# Substitutions in a minibinder against a bacterial translational repressor

The target is a bacterial protein, the cytotoxic translational repressor of a toxin-antitoxin stability system. Its binding site is mostly helical and mixes positively charged side chains with nonpolar and aromatic ones.

Target sequence: MNEIQWTPKARKSLAKINQLDVRTKVFNAVTELQHWPQCHLDIIRLQGRSDYRLRVGNYRVIFEIDTQGNPIIITINQVEKRDERTY

Starting minibinder, 94 residues: MKKLSKKEIKIIKKAVKELFPGLEKGVLAIRVIEYIEVAYNAAGGKFEIENVADPIEDLFEDYEKAGKISKKEYEKFAKLLFKSIKKKYKEANQ

Predicted starting complex, target first:
């Protein structure tokens, strides 16, 4: 299973989601990245960047994948509300 | 996500009451608990008292960035609250 590492910025953003069910949905979706690439998640790769975007409802999660070691390390860098930044 | 135990929540509220009387029943205590719960879950759901410092610092840093407290207050409050929580946690588990 892949190792999930949350940055302080991403943890703070998750904690600021007021609705517990929404916060939990985002957290659980990120946890499923432990099974990447064998996961059924809405993942896209950011054009011109090495990182990925996971979409969960009105939120998106920005993460990086480091495949150089064992286990694979997935770093969660940011959690954002899509309405303000996406279309 | 795993919730903090009732014992852990009581310890946090006692520490908030000691340092910020009256705020243990308000938004400050709620935010402290929420930041600690997220950190606890991000660490794999294993509670270790030494890992409580970072989410407390995160909370007061957010207050400082929002202009609600000064940088000196952020540093002071984060240190004092963590020390109080740690002390009360150790006392409750002796």
């Amino acid at each position: 299973m892949n190792e999930i590492q949350w940055t302080p910025k991403a943890r703070k953003s998750l904690a600021k989601i007021n609705q517990l069910d929404v916060r939990t949905k985002v957290f659980n979706a990120v946890t499923e990245l432990q099974h990447w690439p064998q996961c059924h998640l809405d993942i896209i790769r950011l054009q011109g960047r090495s990182d990925y975007r996971l979409r969960v409802g009105n939120y998106r999660v920005i993460f990086e994948i480091d495949t150089q070691g064992n286990p694979i390390i997935i770093t969660i860098n940011q959690v954002e509300k899509r309405d303000e930044r996406t279309y | 996500m795993k919730k903090l135990s009732k014992k852990e929540i009581k310890i946090i509220k006692k520490a908030v009451k000691e340092l910020f009387p009256g705020l243990e029943k308000g938004v400050l205590a709620i935010r402290v608990i929420e930041y600690i719960e997220v950190a606890y879950n991000a660490a794999g759901g294993k509670f270790e008292i030494e890992n409580v410092a970072d989410p407390i610092e995160d909370l007061f840093e957010d207050y400082e960035k929002a202009g609600k407290i000064s940088k000196k207050e952020y540093e002071k409050f984060a240190k004092l609250l963590f020390k109080s929580i740690k002390k009360k946690y150790k006392e409750a588990n002796q």

All structures and binding effects here are computed predictions, not experimental measurements. Each design alters the best binder so far, called the reference, and its substitutions are carried forward only if it improves on that reference.

## Glutamine in place of Arg31, serine in place of Val38

What is the expected effect on binding of glutamine in place of Arg31 and serine in place of Val38?

They are expected to diminish binding greatly. In the binder's second helix, Val38 rests against the target's Arg11, Leu14 and Ala15, while Arg31 only grazes target Asn18. The variant has no reliable bound position. Serine may be too small and polar for this patch, but the pair cannot show which substitution is responsible.

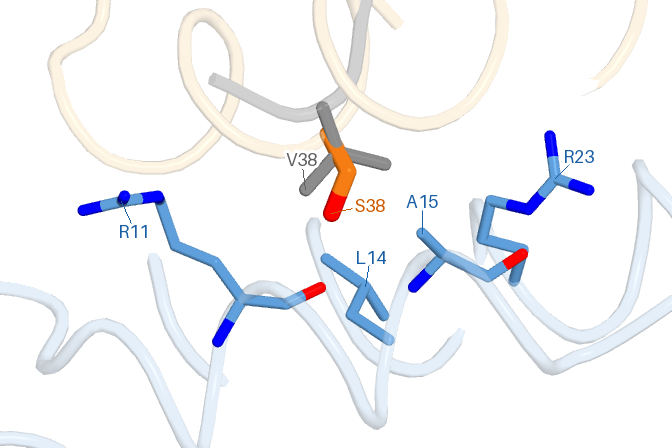
Serine in place of Val38, overlaid on the reference pose, with the old side chain gray, the new one orange, and target Arg11, Leu14, Ala15 and Arg23 blue. These views use one predicted model apiece and draw its polar contacts as dashes; the text goes by what most predictions agree on, which may be fewer bonds.

## Glutamate in place of Val38

How does the design with glutamate in place of Val38 fare compared with the reference?

It is predicted to fare worse. Valine's packing against target Arg11, Leu14 and Ala15 gives way to an uncertain pose. Although the site is rich in positive charge, burying a carboxylate beside leucine and alanine is probably costly.

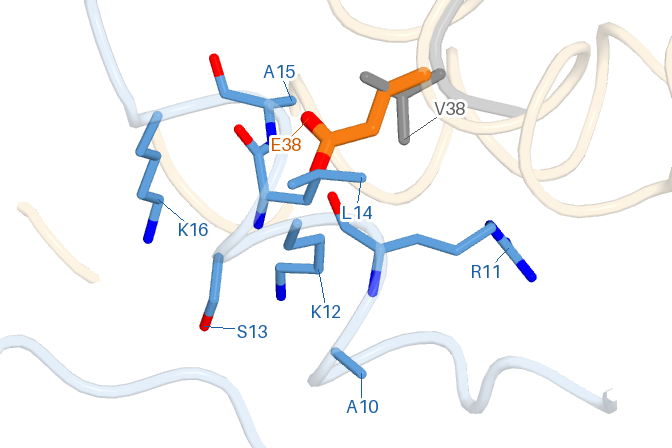
Glutamate in place of Val38, overlaid on the reference pose beside target residues Ala10 through Lys16.

## Leucine in place of Asp58

Is leucine in place of Asp58 a neutral change for binding?

No, it is predicted to be beneficial, and this design becomes the reference. Asp58, in the binder's third helix, forms a salt bridge with target Arg11 and lies against Lys12. Leucine gives up the bridge, keeps the Lys12 contact and reaches target Pro8. Nonpolar packing on the proline ring and the lysine's carbon chain seems to outweigh the lost charge pair.

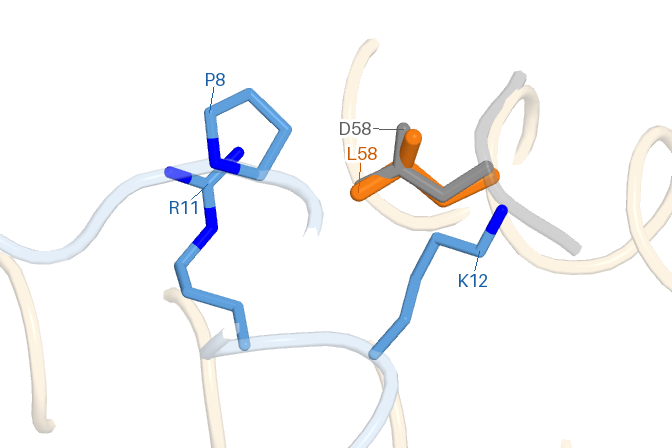
Leucine in place of Asp58, with target Pro8, Arg11 and Lys12.

## Leucine in place of Glu34

What should leucine in place of Glu34 do to binding?

It is expected to weaken binding sharply. Glu34, in the binder's second helix, leans on target Arg23 and forms a salt bridge with it. The variant cannot be placed with confidence, possibly because leucine offers that arginine no opposite charge.

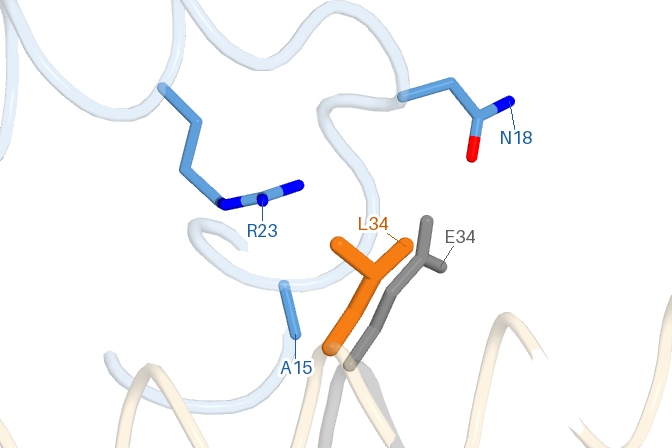
Leucine in place of Glu34, with target Ala15, Asn18 and Arg23.

## Tryptophan in place of Ala42

How does the binder fare with tryptophan in place of Ala42?

It is predicted to fare far worse than the reference. Ala42, also in the second helix, tucks its methyl group against target Trp6 and Arg11. No convincing complex emerges with tryptophan, whose large ring system probably finds no room there.

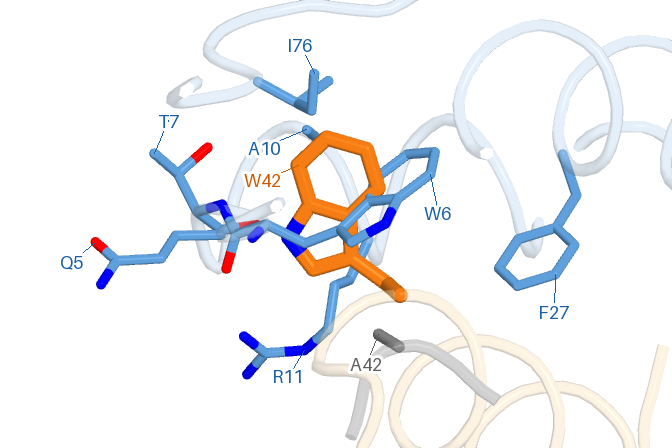
Tryptophan in place of Ala42, overlaid on the reference pose near target Trp6, Arg11 and Phe27.

## Phenylalanine in place of Val38, glutamate in place of Leu58

Is it neutral to combine phenylalanine in place of Val38 with glutamate in place of Leu58?

No, the pair is predicted to be highly detrimental. The reference sets Val38 against target Arg11, Leu14 and Ala15, and Leu58 against target Pro8 and Lys12. The variant's placement is unresolved. Crowding by the ring, loss of leucine's nonpolar surface, or both could be responsible.

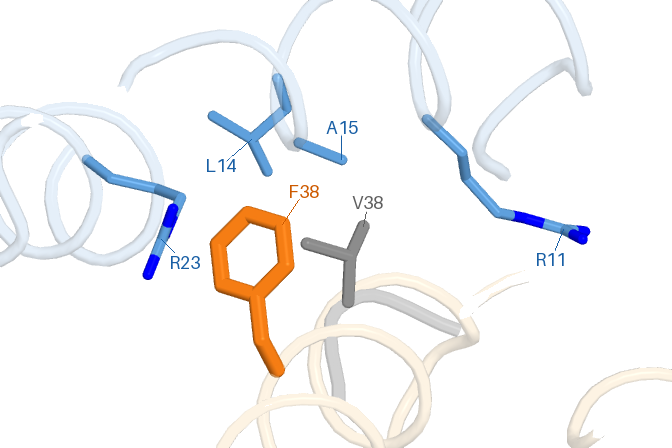
Phenylalanine in place of Val38, with target Arg11, Leu14, Ala15 and Arg23.

## Threonine in place of Asn41

What effect on binding is expected from threonine in place of Asn41?

It is expected to diminish binding greatly. Asn41, in the binder's second helix, lies against target Phe27, whereas the variant has no dependable pose. Threonine branches close to the backbone and may not meet the aromatic ring as asparagine's flat amide can.

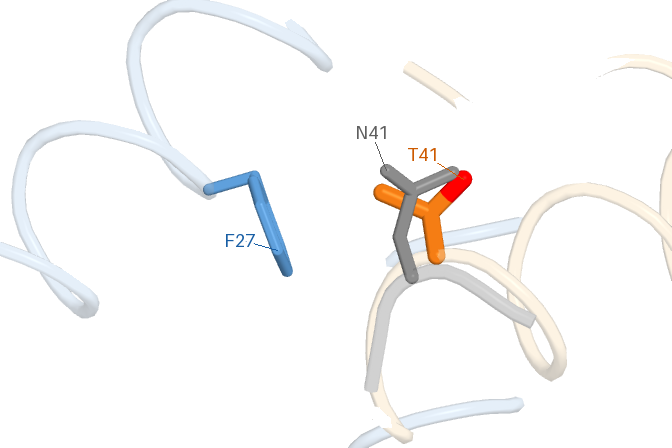
Threonine in place of Asn41, with target Phe27.

## Glycine in place of Ala42

How does the design with glycine in place of Ala42 compare with the reference?

It is predicted to fare much worse, and its docking is uncertain. Glycine removes the methyl group that meets target Trp6 and Arg11, and it tends to loosen helices. Taken with the tryptophan result, this suggests that the position needs a side chain, but a small one.

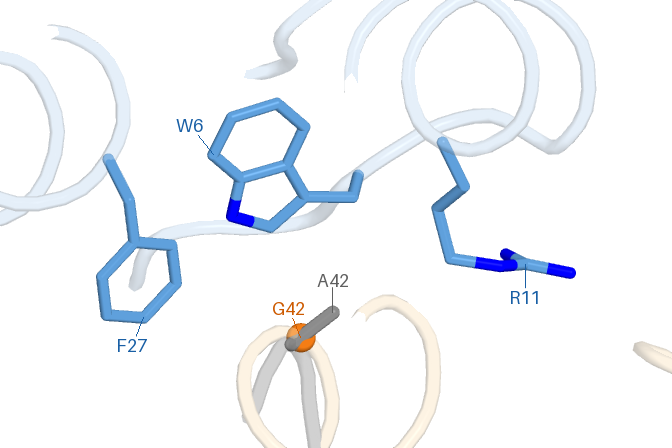
Glycine in place of Ala42, overlaid on the reference pose with target Trp6, Arg11 and Phe27.

## Serine in place of Glu34, tryptophan in place of Glu61

Are serine in place of Glu34 and tryptophan in place of Glu61 neutral together?

No, they are predicted to be very harmful. Glu34 pairs with target Arg23, and Glu61, in the binder's third helix, pairs with target Lys12. Neither replacement can form a salt bridge, which may explain the lack of a reliable complex, though their separate costs are unknown.

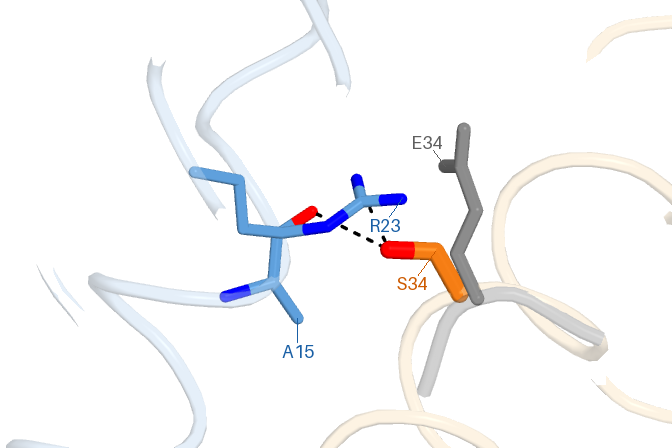
Serine in place of Glu34, with target Ala15 and Arg23.

## Lysine in place of Met1

What is lysine in place of Met1 expected to do to binding?

It is expected to reduce binding severely. From a loop at the start of the binder, Met1 nestles against target Arg23, Thr24 and Phe27. The variant finds no clear pose. Lysine is similarly long and flexible, but its positive tip probably suits neither the arginine nor the nonpolar surface.

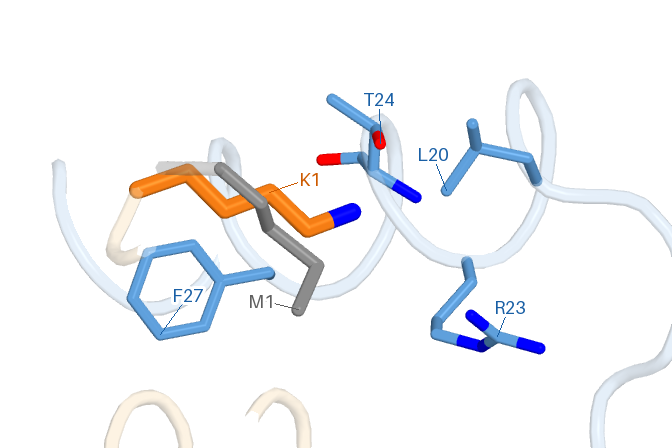
Lysine in place of Met1, overlaid on the reference pose with target Leu20, Arg23, Thr24 and Phe27.

## Glutamine in place of Arg31

How does the binder fare with only glutamine in place of Arg31?

It is predicted to fare far worse. In the current reference, Arg31 makes a hydrogen bond to target Asn18, while the variant cannot be positioned reliably. Glutamine can also form hydrogen bonds, but it is shorter and uncharged, so reach or charge may matter here.

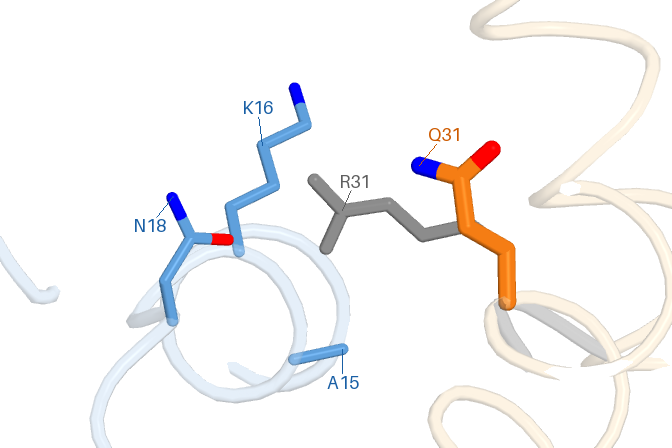
Glutamine in place of Arg31, overlaid on the reference pose with target Ala15, Lys16 and Asn18.

## Glutamate in place of Ala42

Is glutamate in place of Ala42 neutral as far as binding goes?

No, it is predicted to be strongly detrimental. Alanine fits against target Trp6 and Arg11, but glutamate yields no trustworthy arrangement. It could in principle pair with the arginine, yet the space appears too tight for a longer, charged side chain.

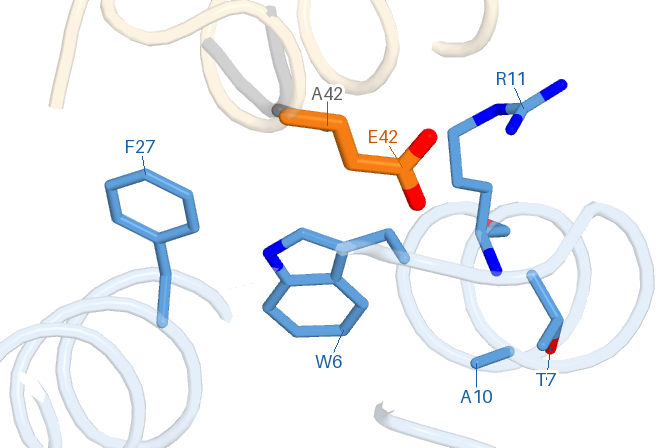
Glutamate in place of Ala42, overlaid on the reference pose near target Trp6, Arg11 and Phe27.

## Glutamate in place of Asp54

What is the expected effect of glutamate in place of Asp54?

It is expected to enhance binding, and it joins Leu58 in the new reference. From the binder's third helix, both aspartate and glutamate form a salt bridge with target Arg11, so the contacts alone do not explain the gain. The extra methylene may let the charges meet with less strain.

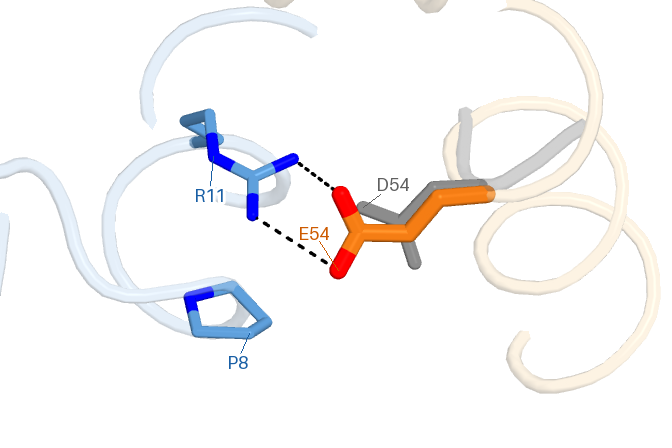
Glutamate in place of Asp54, with target Pro8 and Arg11.

## Leucine in place of Val38, tyrosine in place of Glu54

How does a design with leucine in place of Val38 and tyrosine in place of Glu54 fare?

It is predicted to fare much worse than the reference, with no well-defined complex. Tyrosine cannot keep the salt bridge to target Arg11, and leucine may overfill valine's place against target Arg11, Leu14 and Ala15. Either could account for the decline.

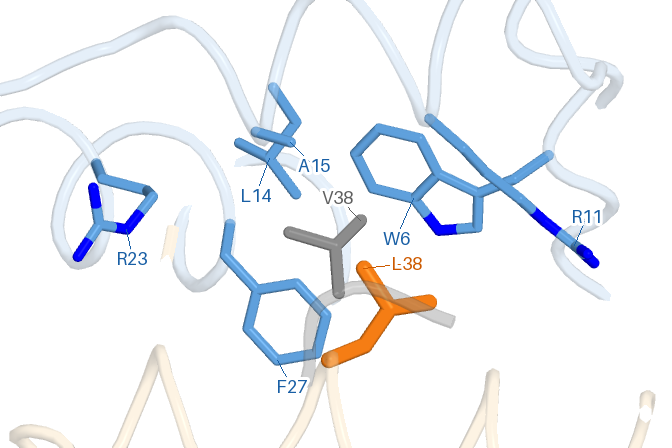
Leucine in place of Val38, with target residues including Arg11, Leu14 and Ala15.

## Isoleucine in place of Glu8, leucine in place of Glu34

Is isoleucine in place of Glu8, together with leucine in place of Glu34, a neutral change?

No, it is predicted to be beneficial, and both substitutions enter the reference. Position 8, in the binder's first helix, makes no lasting target contact with either side chain. Leu34 loses glutamate's packing and salt bridge with target Arg23 and only brushes that residue and target Ala15.

These contacts do not explain the improvement. Leu34 alone fares far worse in the earlier design, so its effect seems to depend on context, with Ile8, Glu54 or both making the difference.

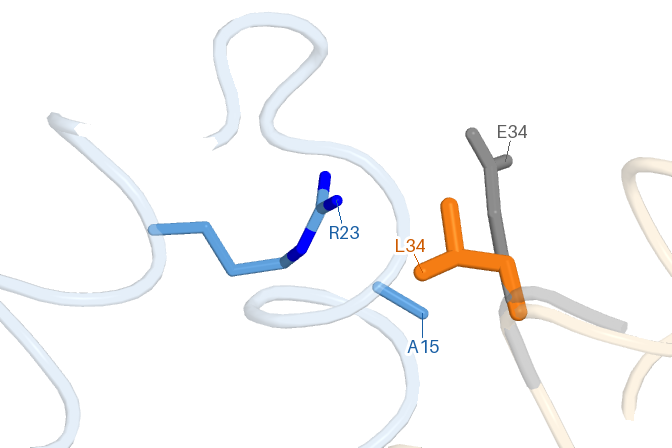
Leucine in place of Glu34, with target Ala15 and Arg23.

## Threonine in place of Val38, alanine in place of Ser84

What should threonine in place of Val38 and alanine in place of Ser84 do to binding?

They are expected to diminish it greatly. Threonine keeps valine's contacts with target Arg11, Leu14 and Ala15, and position 84, in the binder's fourth helix, has no consistent target contact before or after. A hydroxyl on a nonpolar patch is a plausible cause, but an indirect effect of Ala84 cannot be excluded.

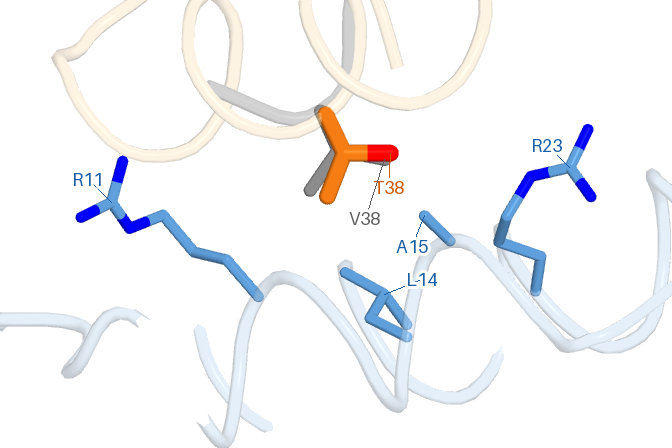
Threonine in place of Val38, with target Arg11, Leu14, Ala15 and Arg23.

## Proline in place of Tyr35

How does the design with proline in place of Tyr35 fare against the target?

It is predicted to fare far worse than the reference. Tyr35 lies against target Lys12 and Ala15, and the variant has no credible bound position. Proline lacks both the aromatic ring and a backbone amide hydrogen, so it probably costs packing and distorts the binder's second helix.

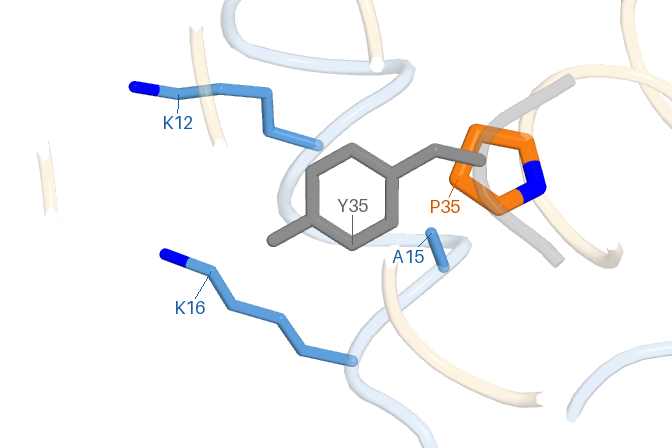
Proline in place of Tyr35, overlaid on the reference pose with target Lys12, Ala15 and Lys16.

## Serine in place of Val38

Is serine in place of Val38 neutral on its own?

No, it is predicted to be highly detrimental. Valine's fit against target Arg11, Leu14 and Ala15 again gives way to an uncertain pose. With no second substitution involved, this supports the inference that the patch needs valine's nonpolar bulk.

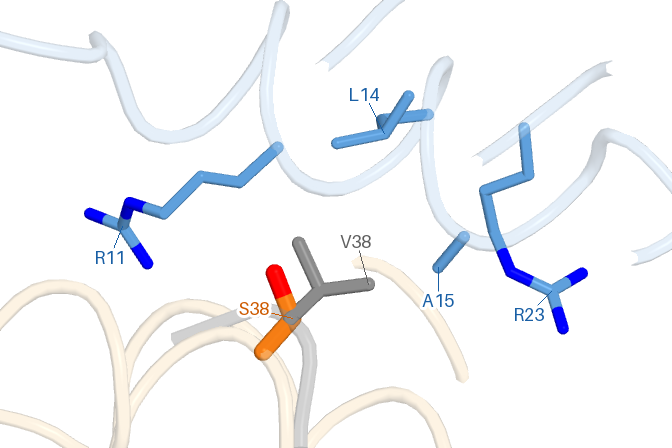
Serine in place of Val38, overlaid on the reference pose with target Arg11, Leu14, Ala15 and Arg23.

## The final design and what this target wants

The best design carries isoleucine in place of Glu8, leucine in place of Glu34, glutamate in place of Asp54 and leucine in place of Asp58. It is predicted to fare far better than the starting binder, and its interface is modelled with confidence.

Final sequence: MKKLSKKIIKIIKKAVKELFPGLEKGVLAIRVILYIEVAYNAAGGKFEIENVAEPIELLFEDYEKAGKISKKEYEKFAKLLFKSIKKKYKEANQ

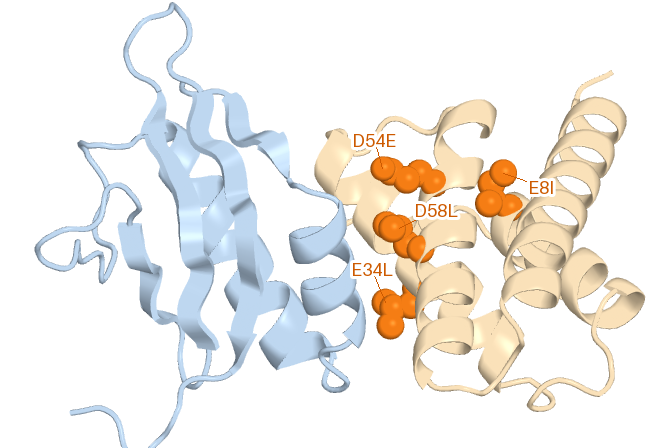
The whole final complex, with the target pale blue, the binder pale orange and the side chains that differ from the start as orange spheres.

The predictions favor close packing along the binder's second helix. Compact, nonpolar Val38 meets target Arg11, Leu14 and Ala15, and small Ala42 meets target Trp6 and Arg11. Around them, the binder does best keeping Tyr35 against target Lys12 and Ala15, Asn41 against target Phe27, and uncharged Met1 against target Arg23, Thr24 and Phe27. Arginine is preferred to glutamine at binder position 31.

On the third helix, the predictions favor nonpolar Leu58 against target Pro8 and Lys12, flanked by acidic side chains. Glu54 pairs with target Arg11, Glu61 with target Lys12, and Asp62 with target Lys12 and Lys16, although neither Glu61 nor Asp62 is tested alone. Binder Lys65 remains near the like charge of target Lys12, at an unknown cost.

The predictions argue against polar or charged side chains at binder position 38 and, less certainly, larger ones. They also discourage enlarging or removing the side chain of Ala42, and placing lysine at position 1, proline at 35 or threonine at 41. Leucine at 34 is favored only in the design that also carries Ile8 and Glu54, so it is best judged together with the rest of the sequence.